Interviewer: The target is a bacterial PBP domain-containing protein: MKAKLLFLSVLFLCIKADMSAQVAVIVNKSVPVGSINKAKLLDIYSISEKKWDNGQKIVVFDLKTEDSAKEKFYRYIGKSNAELKKTWMRVQLTGAGSAPQALYSDDEIVSRVASTPGAIGFVELKNVNGSVRVVAKIE

The starting binder is a nanobody, numbered sequentially along its chain: QVQLVESGGGLVQAGDSLRLSCAASGRTSSIDAMGWFRQAPGKERERVASIQLSNGKTDYADSVKGRFTISRDNAKRTLYLQMNTLKPEDTAVYYCAAATTDDEGYWGQGTQVTVSS

The two are predicted to dock like this:
């Protein structure tokens, strides 16, 4: 009995360690969706989609600091941050919208998403708290 | 393959005028939009004025409407920003920007404009 219980505990710890490396896409609690797929994320971060289905403006946050979570997020949506910065320049030059605001940390992103109706951002899953909703997880 | 070089910045007093220039070189035939952005200390870079080259349509930030004029020399690859009635709030590094039909974007190095009261 004790050896069987110890085996289950070790397996459980290994599973939890893997899950802590994920990136979470987070939204303000006002945002009217439960989940967002890869194609929708690309449209949002390309500023091709500017409003949620209820008409609320999408407020997009980017991360200024280069790190593995940022690289993982942009790899997942299918365009690099550098490629999107070029798109954001054109959007601004043509008056079609605003570029995402770049923030300095996951904690700042969580705080700003929590306090900004219609906001979306990405952080490491381990840094999410109950003030925001998770709408996608990225391995 | 596009280079943008700004000039004409400097230190001026409130109420003065300045004219910024941006010379474009390299593969400029694919440029279809140009503009001026500015960044004040501690602030995000913001669009000031833009022009679409195919139709000449211009657009301005509300804070500069009626004071600033964007223009382009037809024969030259030069973009201008005429800045009239300058205010201390206009103090910033001013950047020329260009976008191409294939979504490449280019920035100049920037030119400092300082408006003292």
């Amino acid at each position: 009995m004790k050896a069987k219980l110890l085996f289950l505990s070790v397996l459980f710890l290994c599973i939890k360690a893997d899950m802590s490396a994920q990136v979470a896409v987070i939204v303000n609690k006002s945002v009217p969706v439960g989940s967002i797929n890869k194609a929708k994320l690309l449209d949002i971060y390309s500023i091709s989609e500017k409003k949620w289905d209820n008409g609320q403006k999408i407020v997009v946050f980017d991360l200024k600091t280069e790190d593995s979570a940022k690289e993982k997020f942009y790899r997942y949506i299918g365009k690099s941050n550098a490629e999107l910065k070029k798109t954001w320049m054109r959007v601004q030059l043509t008056g079609a919208g605003s570029a995402p605001q770049a923030l300095y940390s996951d904690d700042e992103i969580v705080s700003r998403v929590a306090s900004t109706p219609g906001a979306i951002g990405f952080v490491e899953l381990k840094n999410v708290n109950g003030s925001v909703r998770v709408v996608a997880k990225i391995e | 393959q596009v280079q943008l070089v700004e000039s004409g910045g400097g230190l001026v007093q409130a109420g003065d005028s300045l004219r910024l220039s941006c010379a474009a070189s390299g593969r400029t035939s694919s440029i279809d939009a140009m503009g001026w952005f500015r960044q004040a200390p501690g602030k995000e870079r913001e669009r000031v004025a833009s022009i679409q080259l195919s139709n000449g349509k211009t657009d301005y930030a509300d804070s500069v409407k009626g004071r600033f004029t964007i223009s382009r020399d037809n024969a030259k690859r030069t973009l201008y920003l005429q800045m009239n009635t300058l205010k201390p709030e206009d103090t910033a590094v001013y950047y020329c920007a260009a976008a191409t039909t294939d979504d490449e974007g280019y920035w100049g190095q920037g030119t400092q404009v300082t408006v003292s009261s």

How does it sit?

Designer: Every structure here, and every gain, loss or tie, is a computed estimate rather than a measurement. The nanobody lies against a target helix. Binder Phe37, Ser50 and Ala97 surround target Leu93, and binder Trp107 rests on target Met89. Binder Arg47 and Ser50 hydrogen-bond to the helix backbone. Target Arg90 forms salt bridges with binder Asp32 and Asp103, meets Ala99 and hydrogen-bonds to Thr100's backbone, while target Lys86 pairs with binder Glu104.

Interviewer: What does G35D do in CDR1?

Designer: It is predicted to impair binding severely. Gly35 grazes target Leu93, and with aspartate the mutant has no reliable pose. A charged side chain probably fits poorly beside that leucine.

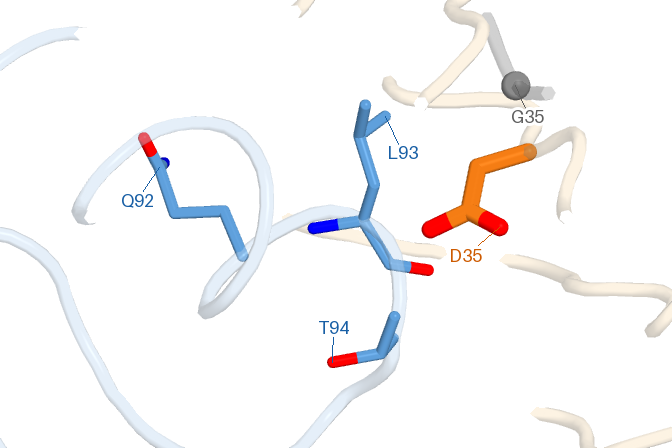
G35D near target Gln92, Leu93 and Thr94; in close-ups, old side chains are gray, new ones orange and target residues blue. Each close-up shows one of several predicted models, with close polar atoms joined by dashes; the text goes by what most predictions agree on, which may be fewer bonds.

Interviewer: And A98G, in CDR3?

Designer: The calculation is indifferent. Either residue only skims target Met89 and Leu93, so the methyl group seems to contribute little.

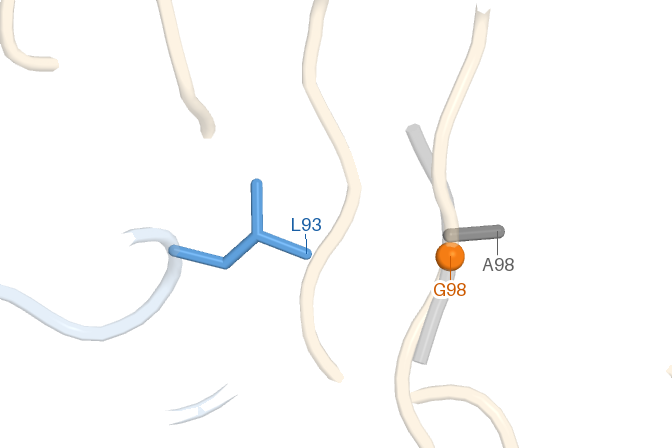
A98G with target Leu93.

Interviewer: How does S50H fare in CDR2?

Designer: It is disfavored by the calculation. Histidine keeps serine's packing and backbone hydrogen bond with target Leu93 and also reaches target Thr94. Leu93 exchanges binder Ala97 for Ala33, but that also happens in the neutral A98G. The contacts don't explain the loss, though the ring may crowd the site.

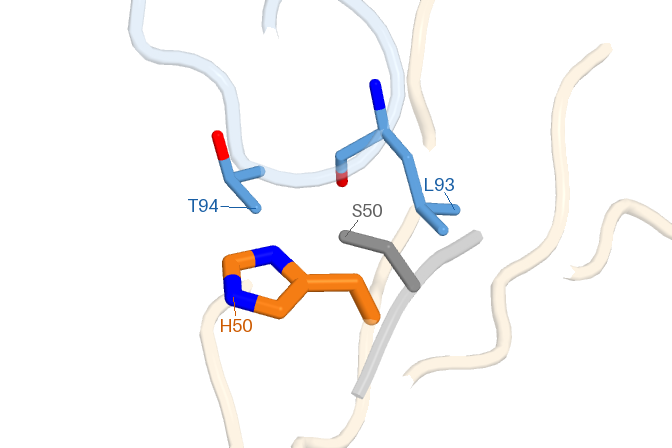
S50H with target Leu93 and Thr94.

Interviewer: What about G35A?

Designer: Predicted binding is heavily impaired. Glycine's light touch on target Leu93 again gives way to an uncertain pose. Since even a neutral methyl does this, the position likely needs glycine's small size or backbone freedom.

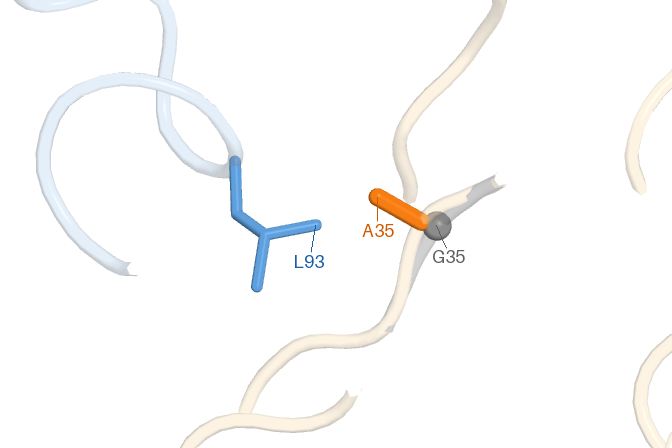
G35A, laid onto the earlier design's pose, with target Leu93.

Interviewer: What happens with D32S in CDR1?

Designer: Predicted binding is about unchanged. Serine gives up the salt bridge to target Arg90, and binder Thr100 loses its hydrogen bond there. New packing elsewhere, including binder Phe37 on target Met89 and binder Glu44 on target Lys64, may compensate.

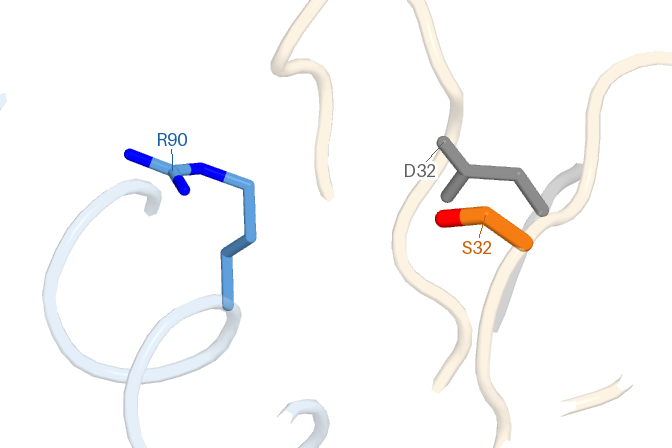
D32S with target Arg90.

Interviewer: And E104D in CDR3?

Designer: It is neither favored nor disfavored. The shorter aspartate trades the salt bridge with target Lys86 for a faint contact. It keeps the negative charge, which may be enough here.

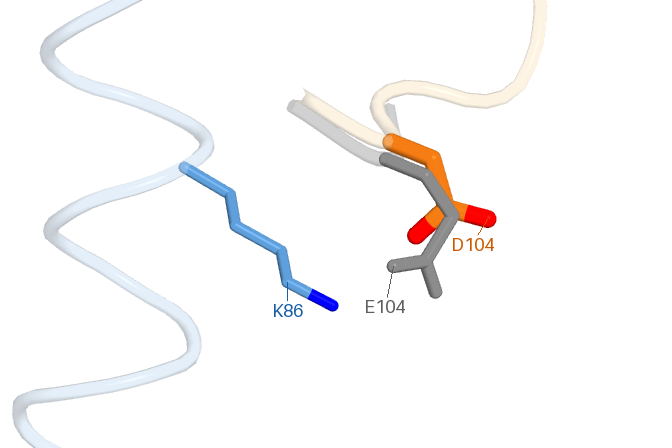
E104D with target Lys86.

Interviewer: What does S50D do?

Designer: The calculation strongly disfavors it. Serine's packing and hydrogen bond at target Leu93 are replaced by no dependable pose at all. Unlike a hydroxyl, a carboxylate cannot donate a hydrogen bond and is costly to bury. Together with histidine, this suggests a need for something small and neutral.

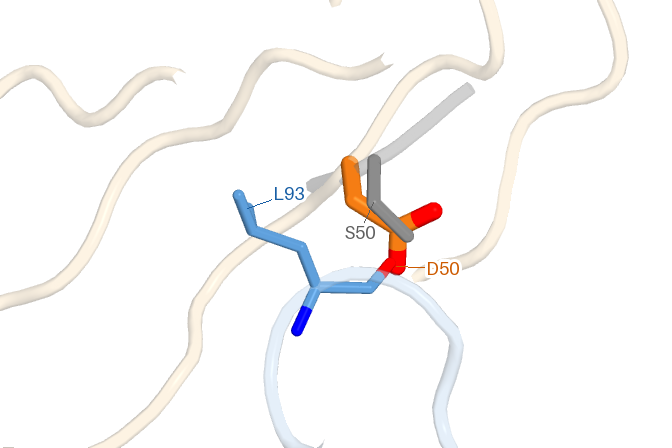
S50D with target Leu93.

Interviewer: How about T101N in CDR3?

Designer: It makes no real predicted difference. Threonine and asparagine both just brush target Arg90, so one marginal polar residue replaces another.

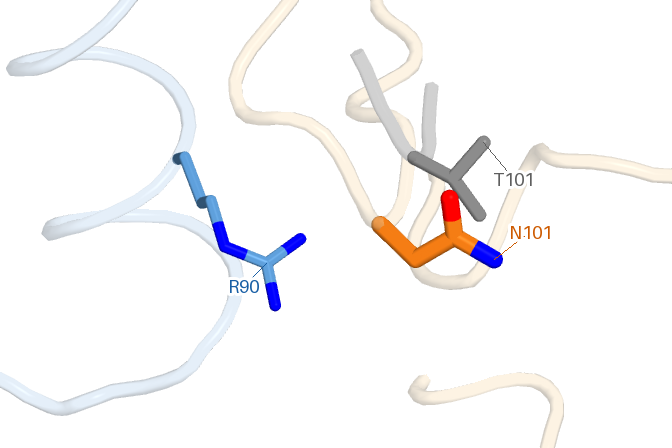
T101N with target Arg90.

Interviewer: And Q52I in CDR2?

Designer: That mutant comes out level with the running best. Isoleucine settles against target Thr94, which glutamine hardly reaches, but the added nonpolar contact brings no evident benefit.

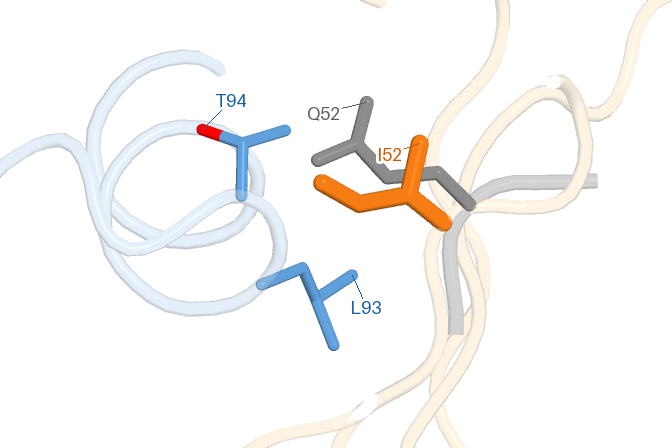
Q52I with target Thr94 and Leu93.

Interviewer: What about T101Y?

Designer: The calculation has no clear preference. Tyrosine, like threonine, makes only a glancing contact with target Arg90. Tolerance of so large a ring suggests this position lies at the interface's edge.

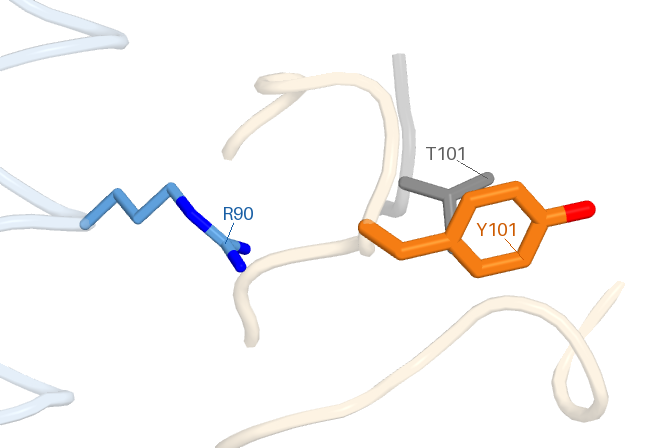
T101Y with target Arg90.

Interviewer: How does A97G fare in CDR3?

Designer: It is predicted to impair binding. Alanine presses against target Leu93, whereas glycine only grazes it and Met89. Binder Ala33 picks up contact with the leucine, but removing the methyl probably leaves a gap in the hydrophobic seat.

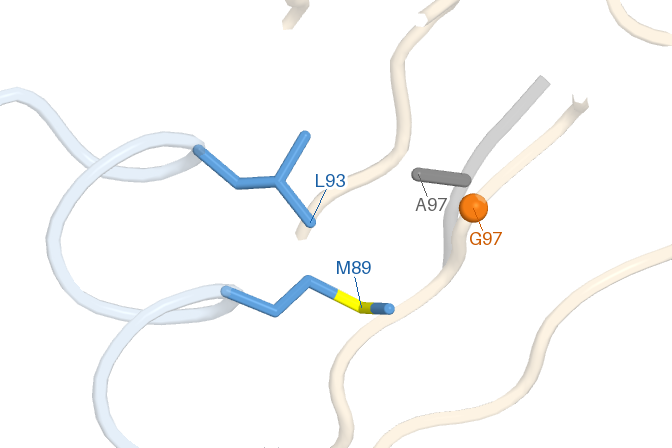
A97G with target Met89 and Leu93.

Interviewer: And A99S, in the same loop?

Designer: Predicted binding holds steady. Serine lies against target Arg90 as alanine does, without its hydroxyl making a hydrogen bond to the target. The starting design is still the running best.

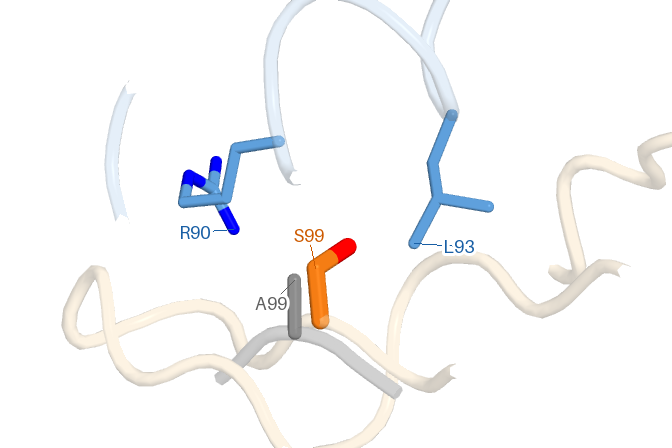
A99S with target Arg90 and Leu93.

Interviewer: What does D103N do in CDR3?

Designer: It is favored by the calculation and becomes the running best. Aspartate's salt bridge to target Arg90 disappears, and asparagine lightly touches target Lys86, Thr87 and Arg90. Those contacts don't account for the gain. Perhaps a neutral amide is easier to accommodate in this acidic stretch of the loop, while binder Asp32 remains available to the arginine.

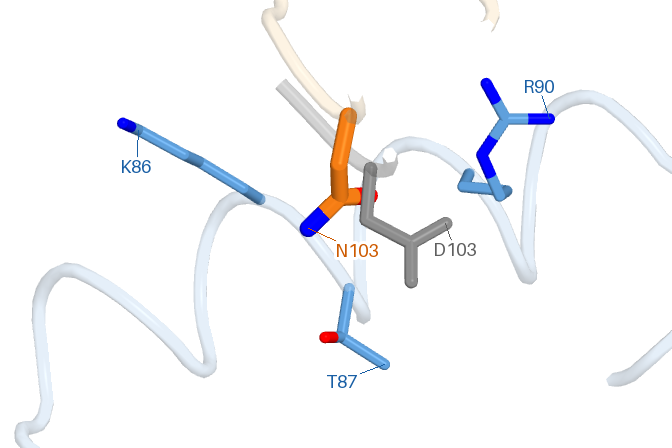
D103N with target Lys86, Thr87 and Arg90.

Interviewer: What about A99S on top of D103N?

Designer: Now it is predicted to improve binding, and the running best carries both mutations. In this background Ala99 scarcely meets target Arg90 and Leu93, while serine packs against Arg90 and hydrogen-bonds to it. The same mutation is neutral with Asp103, so losing that salt bridge plausibly frees the arginine for the hydroxyl.

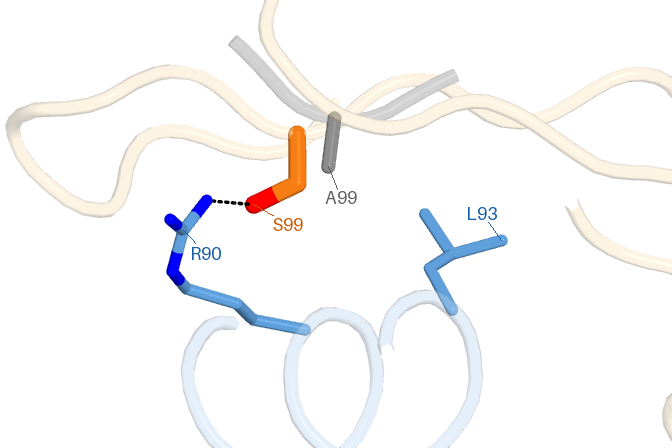
A99S with target Arg90 and Leu93.

Interviewer: And N55S in CDR2?

Designer: It neither improves nor impairs predicted binding. Neither side chain keeps a consistent contact with the target, so the mutation has little to act on.

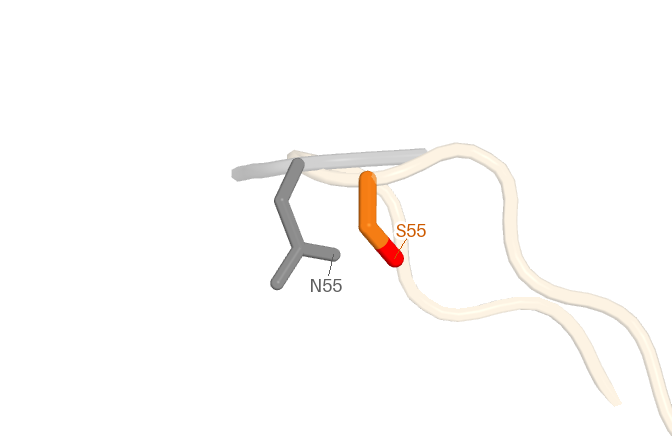
N55S, with no target residue close enough to be drawn.

Interviewer: How does E104R fare?

Designer: It is sharply disfavored. The salt bridge to target Lys86 is gone, and the new arginine only brushes target Arg90. Binder Ser50 loses its hydrogen bond to target Leu93, and binder Asn103 switches its hydrogen bond from target Thr87 to Arg90. Since aspartate is tolerated here without the bridge, repulsion from this positive patch is the likelier cause.

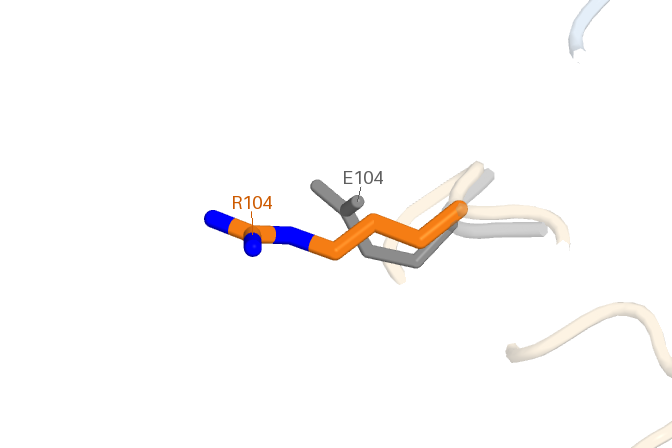
E104R, with the old binder laid onto the new pose and no target residue close enough to be drawn.

Interviewer: What about D32I?

Designer: This mutation is predicted to impair binding. Isoleucine loses the salt bridge to target Arg90 and finds no lasting contact. Hydrogen bonds from binder Thr100 to Arg90 and from binder Asn103 to target Thr87 also go. Serine is tolerated in the starting design, so the bridge may matter more without Asp103, or a larger side chain may fit badly.

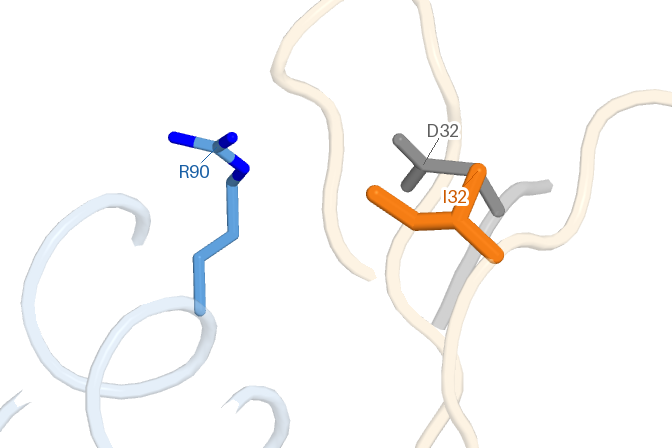
D32I with target Arg90.

Interviewer: And D32Q?

Designer: The calculation disfavors it by a wide margin. Glutamine also gives up the Arg90 salt bridge without a stable replacement. Binder Ser99 loses its hydrogen bond to that target arginine, and binder Gln52 its bond to target Thr94's backbone. Polarity alone seems insufficient here, though the contacts leave the size of the drop unexplained.

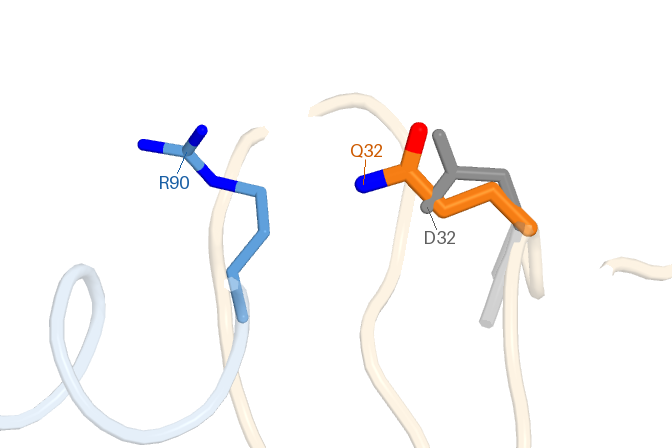
D32Q with target Arg90.

Interviewer: Which design is best overall?

Designer: The mutant with D103N and A99S, which the calculation favors greatly over the start, with moderate confidence in its interface: QVQLVESGGGLVQAGDSLRLSCAASGRTSSIDAMGWFRQAPGKERERVASIQLSNGKTDYADSVKGRFTISRDNAKRTLYLQMNTLKPEDTAVYYCAASTTDNEGYWGQGTQVTVSS

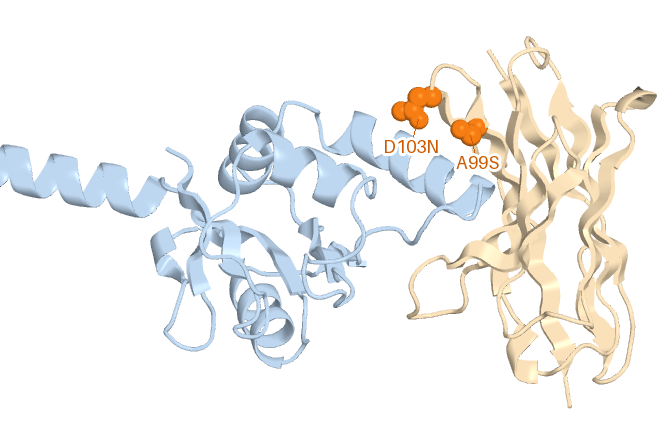
The whole final complex, with the target pale blue, the binder pale orange and side chains that differ from the start as orange spheres.

Interviewer: So what does this target want from a binder?

Designer: The predictions favor a close-fitting seat for target Leu93, made of binder Ala33, Phe37 and Ala97, with glycine at 35 and a small hydrogen-bond donor, serine, at 50. Binder Trp107 covers target Met89. Around target Arg90, they favor Asp32, the Thr100 backbone and Ser99, the last paying off alongside neutral Asn103, which bonds to target Thr87. An acidic residue at binder position 104 suits target Lys86, while 52, 55, 98 and 101 tolerate the substitutions tried.

They argue against a side chain at 35, bulk or charge at 50, glycine at 97 and a positive charge at 104. Once Asn103 and Ser99 are in place, they also disfavor replacing Asp32 with a larger uncharged residue.